# Editing a minibinder against a glycosyl transferase family 28 protein

The target is a glycosyl transferase family 28 C-terminal domain-containing protein from Cyanophyceae.

Target sequence: MITVTLGTIPFAFNRAIDWLERLLSAGVISESVFVQHGTTDVSILAKYSFVTTTPIVETSFLMKTIGESRLIVSHAGQGLTRGLAAQGACFILVPRLSRYNEHIDDHQLWFARGVEKLGITHCTSLDNFEQAVKCPPPSFKGQIFDEPRLAEHLMQIYPR

Starting minibinder: GRFRSDFRLFREPIGLVYLPPRVVRAFQRRGLTPEDIARMVRRDLRRQGFDQVYVEYEDGEISVLARRN

Predicted structure:
């Protein structure tokens, strides 16, 4: 099973759904797909009986589904990427881009580029996306966010 | 904070830090919204020399990407 997760921010990520549909129509993907899509229109996927779509799920359900998946295609959300890496998932990132109105800025792109040095794969073109789905990267396990020492520091300097 | 002893950046050129839900809720009980917490974090990290700070709030936690030129 492949899981596709776009996050829950109020920006459409049509490009990711269009890319997924192209690989489905080309037969590159021929297994069960679970799509968590937030506010993004997924009606183009309705013709594929092995594709299940849901706008929002509880985080525990999403993490269980991720554990049952051979590949995760995820937007480059910082929190979800932290969870994927902590779980040791096989995943690729598709960063949202501001020029397509997929987010207010390009911080997902900067995040994806920053974690690339750790061995985390991201895709910014359909060709790269297709190749990464055909030949997925190895699973990545790691703590990519610092433990919450900043949390302890802020609690000390802002006591009330 | 004038210190960076409680904050460790081990991945250059970026710093990745998160505030777990329990910490976020503690600030919210003090009347801070997620945006208030984000402004507080940005101010502290910029004072420490991080030029670009991106804060996400999702699933009750705050994650932070900090970059230095």
């Amino acid at each position: 099973m492949i899981t596709v997760t776009l996050g829950t921010i109020p920006f459409a990520f049509n490009r990711a759904i269009d890319w997924l549909e192209r690989l489905l129509s080309a037969g590159v993907i021929s297994e069960s797909v679970f799509v968590q899509h937030g506010t993004t229109d997924v009606s183009i996927l309705a013709k594929y009986s092995f594709v299940t779509t849901t706008p929002i799920v509880e985080t525990s359900f999403l993490m269980k589904t991720i554990g049952e998946s051979r590949l995760i295609v995820s937007h480059a959300g910082q929190g979800l990427t932290r969870g994927l890496a902590a779980q040791g998932a096989c995943f690729i990132l598709v960063p949202r881009l501001s020029r397509y109105n997929e987010h207010i800025d390009d911080h997902q792109l900067w995040f994806a580029r920053g974690v690339e040095k750790l061995g985390i794969t991201h895709c910014t073109s359909l060709d790269n996306f297709e190749q990464a789905v055909k030949c997925p990267p190895p699973s990545f396990k790691g703590q990519i966010f610092d433990e919450p020492r900043l949390a302890e520091h802020l609690m000390q300097i802002y006591p009330r | 904070g004038r210190f960076r002893s409680d904050f460790r950046l081990f991945r250059e050129p970026i710093g990745l830090v998160y505030l777990p839900p329990r910490v976020v809720r503690a600030f919210q009980r003090r009347g801070l919204t997620p945006e208030d917490i984000a402004r507080m974090v940005r101010r502290d990290l910029r004072r420490q020399g991080f030029d670009q700070v991106y804060v996400e709030y999702e699933d009750g936690e705050i994650s932070v990407l900090a970059r230095r030129n």

All structures and outcomes here are computed predictions, not measurements.

## Round 1

The binder takes three edits: phenylalanine 10 to leucine, tyrosine 54 to phenylalanine and leucine 65 to phenylalanine. Phe10, in a loop, touches target Asp146. Tyr54, on strand 2, meets target His107 and Trp110, and Leu65, on strand 3, meets Trp110 and Phe111.

The variant is predicted to bind better and becomes the reference. Phe65 adds target Gln78 to its contacts, Phe54 stays against His107 while its backbone hydrogen-bonds to Gln78, and Leu10 makes no lasting contact. A ring at 65 plausibly suits the aromatic target surface, though no edit is tested alone.

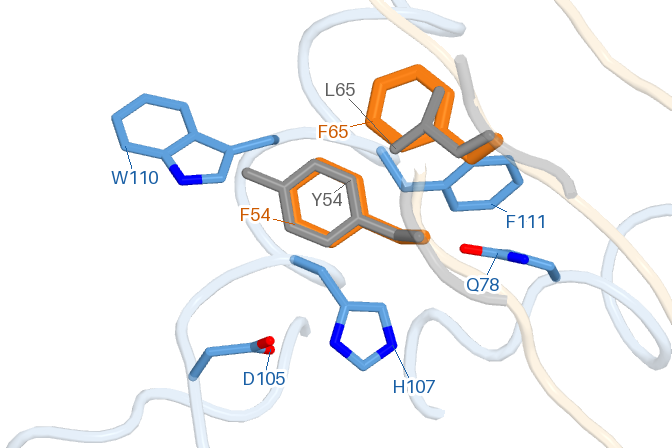
Leucine 65 to phenylalanine and tyrosine 54 to phenylalanine, with old side chains gray, new ones orange, and target Gln78, Asp105, His107, Trp110 and Phe111 blue. Throughout, dashed lines are the polar contacts of just the one model drawn; only those that persist from model to model count as bonds in the text.

## Round 2

The edit is phenylalanine 65 to tryptophan, enlarging the ring that rests against target Gln78, Trp110 and Phe111.

This appears to impair predicted binding severely. Trp65 keeps the aromatic contacts but loses Gln78, and backbone hydrogen bonds from binder Tyr18 and Phe54 to target Asp146 and Gln78 disappear. The indole may be too bulky for the strands to seat closely.

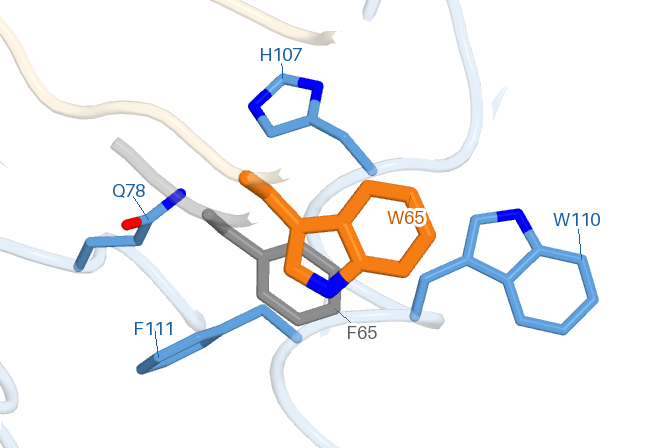
Phenylalanine 65 to tryptophan, with target Gln78, His107, Trp110 and Phe111.

## Round 3

The edits are serine 5 to asparagine and phenylalanine 65 to tyrosine. Loop residue Ser5 has no stable partner, while Phe65 touches target Gln78, Trp110 and Phe111.

The modelled interface is much poorer than the reference's. The binder shifts, Tyr65 touches only target His107, and Asn5 remains free. The cost of burying an added hydroxyl is a likely cause, although it is not isolated.

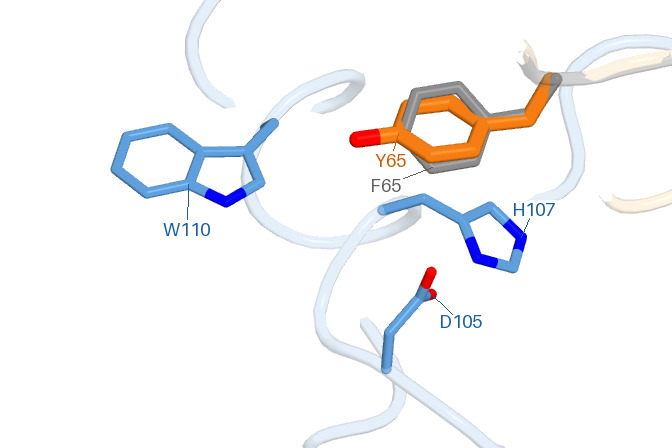
Phenylalanine 65 to tyrosine, with the old binder laid onto the new pose beside target Asp105, His107 and Trp110.

## Round 4

The edit is methionine 40 to isoleucine, on helix 2, where Met40 touches target Tyr158.

With this edit in the reference, predicted binding improves, and Ile40 is carried forward. It reaches target Leu154 as well as Tyr158, so a stiffer, branched side chain may fit this hydrophobic helix face better. Elsewhere, binder Glu56 trades a hydrogen bond with target His107 for one with the Gly79 backbone, and binder Asp6 loses its salt bridge to target Arg149.

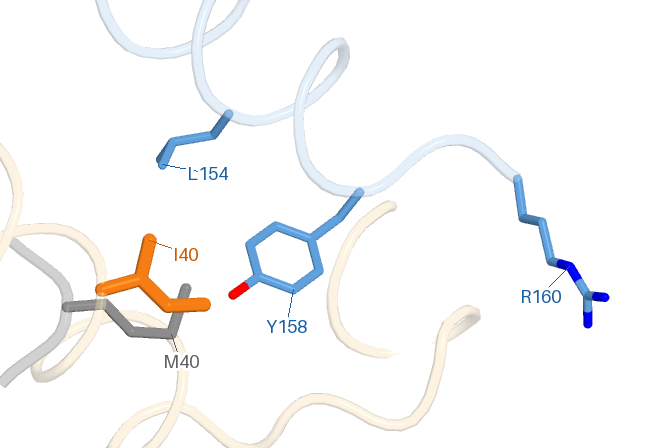
Methionine 40 to isoleucine, with target Leu154, Tyr158 and Arg160.

## Round 5

The edits are phenylalanine 7 to tyrosine, phenylalanine 54 to arginine and glutamate 58 to aspartate. Phe54 lies against target His107 and Trp110, while Phe7 and Glu58 only graze target Asp146 and Thr8, respectively.

The variant is predicted to bind far worse. Arg54 hydrogen-bonds to His107 but leaves Trp110, Tyr7 meets target Leu150, and Asp58 has no lasting partner. Putting a charge in place of a ring beside Trp110 may contribute.

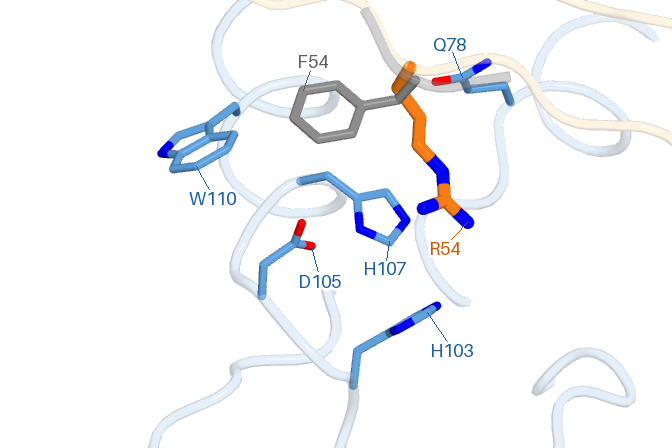
Phenylalanine 54 to arginine, with target Gln78, His107 and Trp110.

## Round 6

The edits are aspartate 6 to glutamate, valine 23 to isoleucine and arginine 30 to lysine. Loop residue Asp6 is unengaged. On helix 1, Val23 touches target Ala151, and Arg30 touches target Met155 and Pro159 and hydrogen-bonds to the Tyr158 backbone.

The edits appear to leave predicted binding about unchanged, so the reference stays. Glu6 reaches target Arg149 and Ile23 adds Met155, but Lys30 keeps only Pro159. Gains and losses may cancel, or each may matter little.

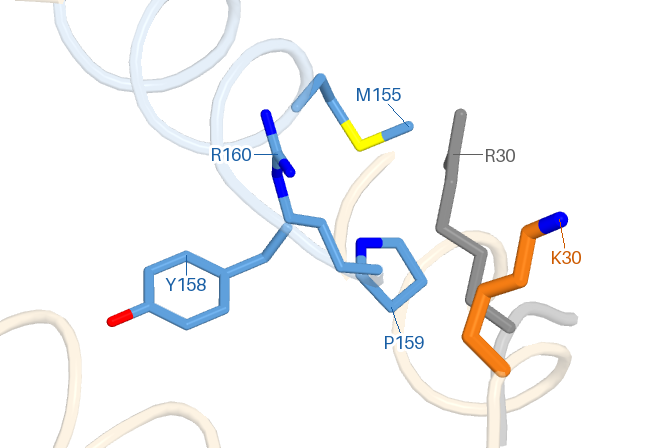
Arginine 30 to lysine, with target Met155, Tyr158, Pro159 and Arg160.

## Round 7

The edits are phenylalanine 27 to methionine, glutamate 56 to isoleucine and aspartate 59 to glutamate. Phe27, on helix 1, covers target Leu154 and Met155. Glu56, on strand 2, hydrogen-bonds to the backbone of target Gln78 and Gly79, and Asp59 brushes target Thr59.

The computed interface falls far below the reference's. Ile56 contacts target His107 instead, Met27 keeps only Leu154, and Glu59 is unengaged. Isoleucine's side chain cannot accept hydrogen bonds, which probably explains part of the loss.

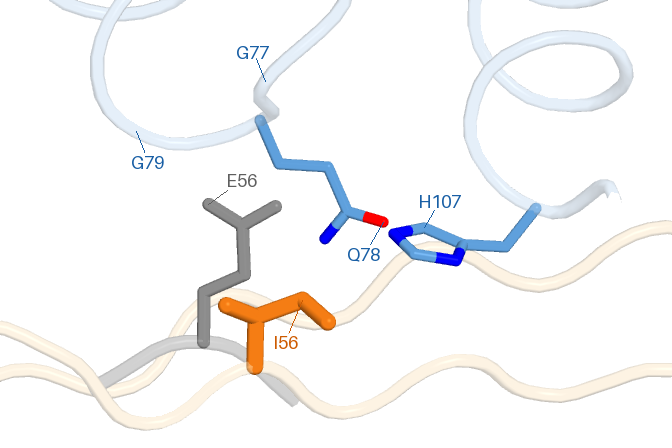
Glutamate 56 to isoleucine, with target Gly77, Gln78, Gly79 and His107.

## Round 8

The edits are phenylalanine 7 to isoleucine, leucine 16 to isoleucine and valine 17 to alanine. Phe7 grazes target Asp146. On strand 1, Leu16 nestles among target Phe111, Ile144 and Phe145 and pairs backbones with Asp146, while Val17 touches target Leu150.

When these enter the reference, predicted binding weakens. Ile16 loses Ile144 and the backbone bond, Ala17 still touches Leu150, and Ile7 is free. Binder Tyr18 also loses its backbone bond to Asp146, suggesting that strand 1 sits less well.

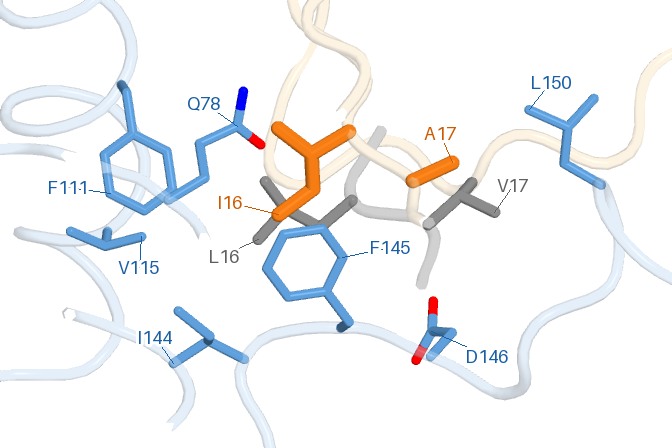
Leucine 16 to isoleucine and valine 17 to alanine, with target Phe111, Ile144, Phe145, Asp146 and Leu150.

## Round 9

Leucine 16 to isoleucine now comes alone, at the position facing target Phe111, Ile144 and Phe145.

This variant is expected to bind far worse. Ile16 keeps Phe145 and the backbone bond to target Asp146 but loses Phe111 and Ile144. Branching next to the backbone probably fits this pocket poorly. The contacts do not explain why the loss in round 8 is milder.

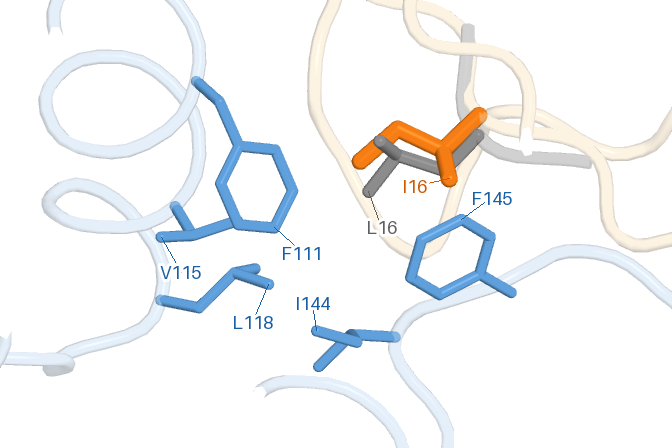
Leucine 16 to isoleucine, with target Phe111, Val115, Leu118, Ile144 and Phe145.

## Round 10

Leucine 16 to isoleucine, in the same pocket, is paired with serine 63 to arginine. Ser63, on strand 3, touches target Gln78 and Phe145, and its backbone hydrogen-bonds to Gln78.

The pair appears to impair predicted binding greatly. The binder cannot be placed reliably, so there are no contacts to interpret. Arginine may crowd a tight site, compounding the effect of Ile16.

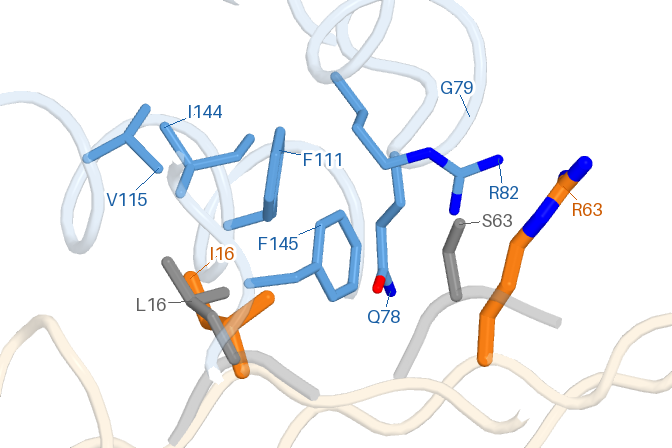
Leucine 16 to isoleucine and serine 63 to arginine, with target Gln78, Arg82, Phe111, Ile144 and Phe145.

## Round 11

The edits are tyrosine 18 to arginine, phenylalanine 27 to methionine and phenylalanine 65 to valine. Tyr18, on strand 1, hydrogen-bonds to target Arg82 and lies against Phe145 and Glu147. Phe27 covers target Leu154 and Met155, and Phe65 meets target Gln78, Trp110 and Phe111.

The predicted interface is much worse than the reference's. Arg18 forms a salt bridge with Glu147 but sits near the positive Arg82. Met27 swaps Met155 for target Tyr158, and Val65 keeps its neighbours and adds target His107. Charge repulsion and the lost rings could each contribute.

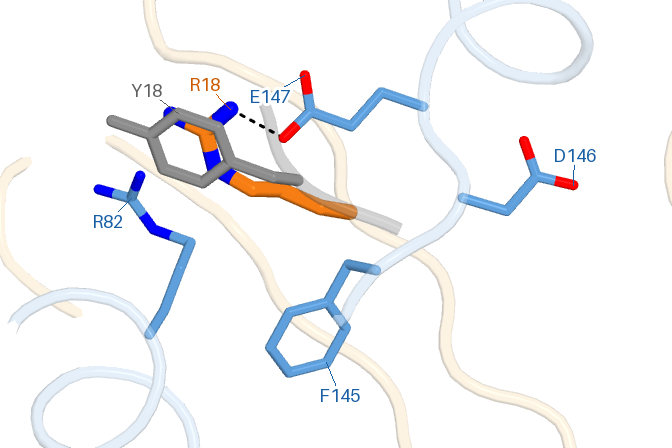
Tyrosine 18 to arginine, with target Arg82, Phe145, Asp146 and Glu147.

## Round 12

The edit is leucine 16 to tyrosine, in the pocket formed by target Phe111, Ile144 and Phe145.

Once it is introduced, modelled binding weakens sharply. Tyr16 keeps those contacts and hydrogen-bonds to the target Gln78 backbone, but no longer pairs backbones with Asp146. Binder Phe54 and Glu56 lose bonds to target Gln78 and Gly79, respectively. The larger side chain probably displaces the strands.

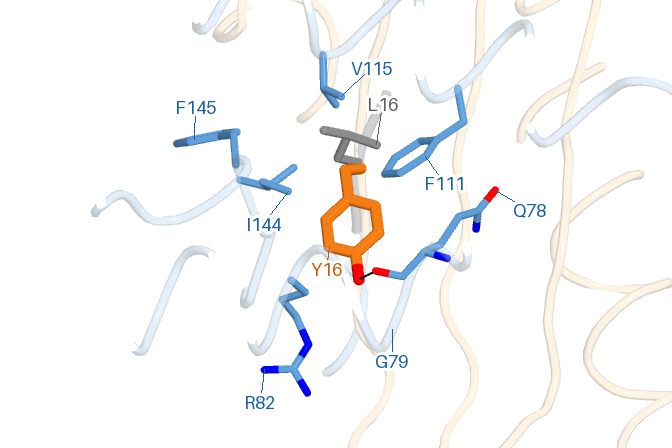
Leucine 16 to tyrosine, with target Gln78, Phe111, Ile144 and Phe145.

## Round 13

The edits are phenylalanine 7 to leucine, phenylalanine 27 to tryptophan and glutamate 56 to tyrosine. Phe7 skims target Asp146, Phe27 covers target Leu154 and Met155, and Glu56 bonds to the target backbone at Gln78 and Gly79.

The variant is predicted to bind much worse. The binder moves, with Tyr56 now against target Ile104, Asp105 and His107. Trp27 keeps only Leu154, Leu7 is free, and binder Leu16 loses target Ile144 and Asp146. Removing the carboxylate may release an anchor, though the bulk of Trp27 could also matter.

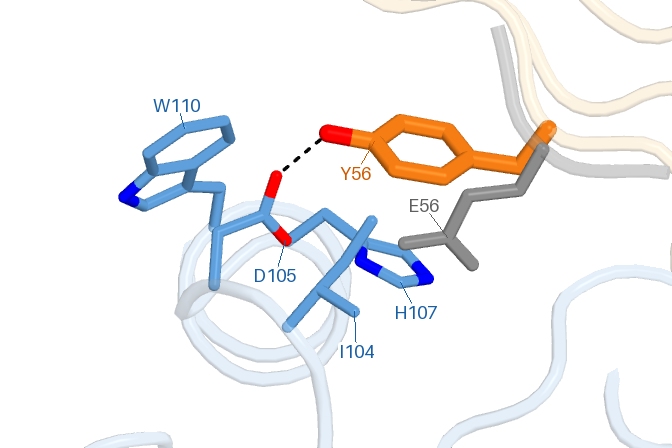
Glutamate 56 to tyrosine, with the old binder laid onto the new pose beside target Ile104, Asp105, His107 and Trp110.

## Round 14

The edits are leucine 16 to isoleucine, leucine 32 to tyrosine and aspartate 44 to alanine. Leu16 occupies its pocket, loop residue Leu32 is unengaged, and Asp44, on helix 2, grazes target Leu150 and His153.

Together they appear to impair predicted binding heavily. Tyr32 gains target Tyr158 and Ala44 brushes Leu150 and Leu154, but Ile16 again loses target Phe111 and Ile144. Round 9 suggests that Ile16 alone could account for the result.

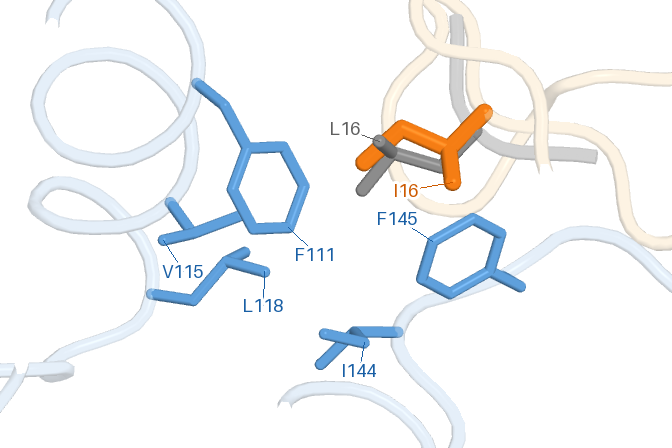
Leucine 16 to isoleucine, with target Phe111, Val115, Leu118, Ile144 and Phe145.

## Round 15

The edits are tyrosine 18 to threonine and phenylalanine 65 to isoleucine. Tyr18 lies across target Arg82, Phe145 and Glu147, and Phe65 across target Gln78, Trp110 and Phe111.

The computed interface is far poorer than the reference's. No dependable binding arrangement emerges, so contacts offer no explanation. Replacing both rings with shorter, branched side chains may leave too little packing.

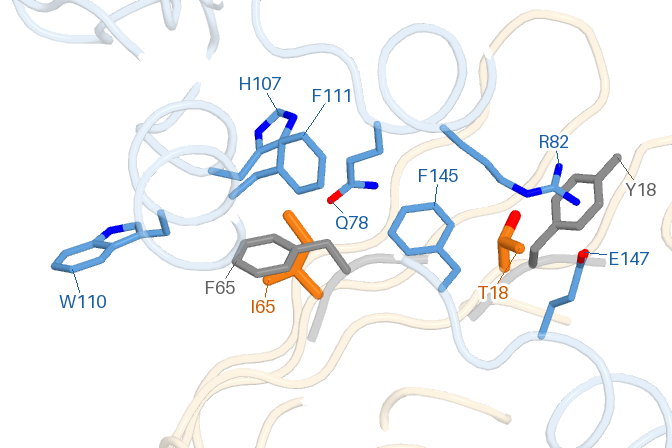
Tyrosine 18 to threonine and phenylalanine 65 to isoleucine, with target Gln78, Arg82, Trp110, Phe111, Phe145 and Glu147.

## Round 16

The edit is phenylalanine 65 to methionine, again opposite target Gln78, Trp110 and Phe111.

With methionine in place, predicted binding is weaker. Met65 keeps Trp110 and Phe111 but exchanges Gln78 for target His107, and binder Phe54 loses its backbone bond to Gln78. A flexible hydrophobic chain seems only a partial substitute for the flat ring.

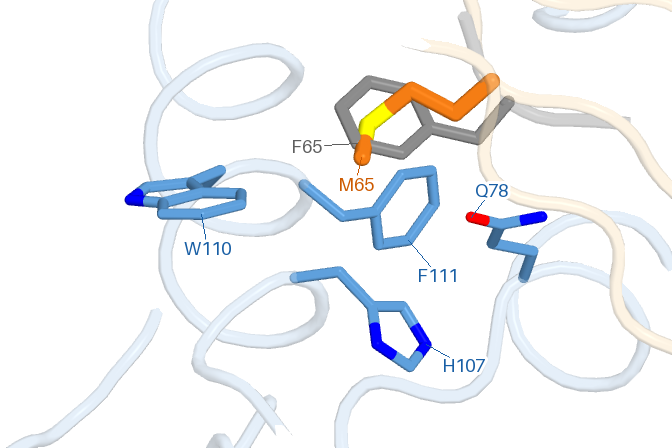
Phenylalanine 65 to methionine, with target Gln78, His107, Trp110 and Phe111.

## Round 17

The edits are valine 17 to alanine and serine 63 to threonine. Val17 touches target Leu150, while Ser63 meets target Phe145 and Gln78, bonding to the latter through its backbone.

The variant is predicted to bind better and becomes the reference. Thr63 adds a side-chain hydrogen bond to Gln78, and Ala17 keeps Leu150, although binder Tyr18 loses its bond to target Arg82 and its Phe145 contact. Threonine's methyl may hold the hydroxyl in position, but neither edit is isolated.

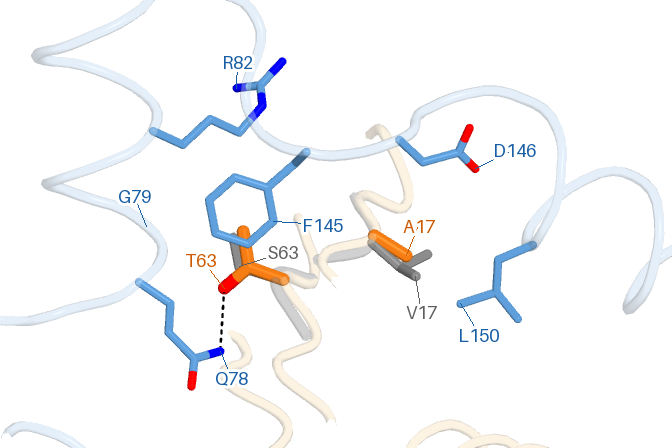
Serine 63 to threonine and valine 17 to alanine, with target Gln78, Arg82, Phe145, Asp146 and Leu150.

## Round 18

The edits are phenylalanine 54 to tyrosine and phenylalanine 65 to leucine, both starting residues. Phe54 touches target His107 and Trp110, and Phe65 touches target Gln78, Trp110 and Phe111.

The reversal appears to impair predicted binding, so the reference stays. The binder shifts, with Tyr54 against target Asp105 and His107 and Leu65 against His107 and Phe111. Neither engages Gln78 or Trp110, suggesting that the phenylalanine pair helps hold the sheet over these residues.

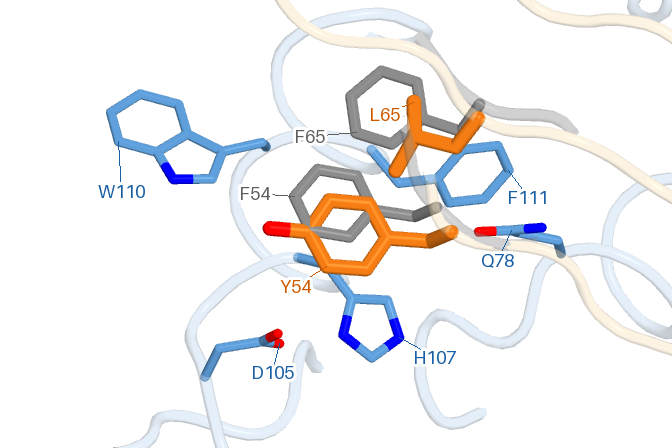
Phenylalanine 65 to leucine and phenylalanine 54 to tyrosine, with target Gln78, Asp105, His107, Trp110 and Phe111.

## The final design

The best design comes from round 17 and is predicted to bind far better than the start. It carries Leu10, Ala17, Ile40, Phe54, Thr63 and Phe65.

Final sequence: GRFRSDFRLLREPIGLAYLPPRVVRAFQRRGLTPEDIARIVRRDLRRQGFDQVFVEYEDGEITVFARRN

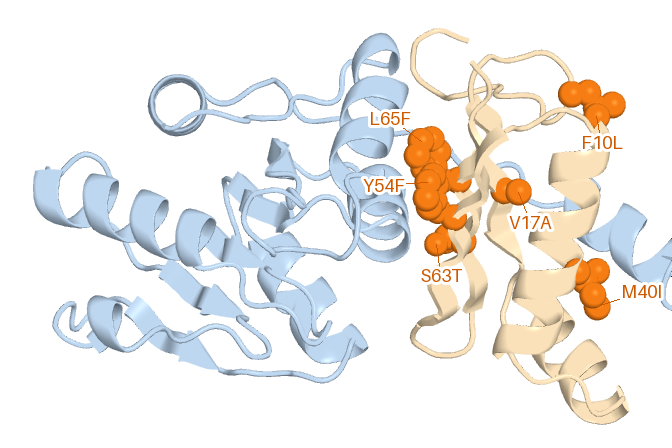
The final complex, with the target pale blue, the binder pale orange and side chains that differ from the start as orange spheres.

## What the predictions favor

The clearest preferences concern shape. The predictions favor leucine at binder position 16, against target Phe111, Ile144 and Phe145, and phenylalanine at 65, against target Gln78, Trp110 and Phe111. Isoleucine is preferred to methionine at 40, near target Tyr158.

Evidence from combined edits is less direct. It favors binder Phe54 beside target His107 and Trp110, Tyr18 beside target Arg82, and Phe27 over target Leu154 and Met155. Around target Gln78 and Gly79, it favors a carboxylate at binder position 56 and a small hydroxyl-bearing residue, threonine, at 63.

The predictions disfavor isoleucine or tyrosine at 16 and every tested alternative to phenylalanine at 65. Arginine at 18, 54 or 63 appears only in much poorer variants. New side-chain contacts generally fail to compensate when the binder's strands lose their backbone hydrogen bonds to target Gln78 and Asp146.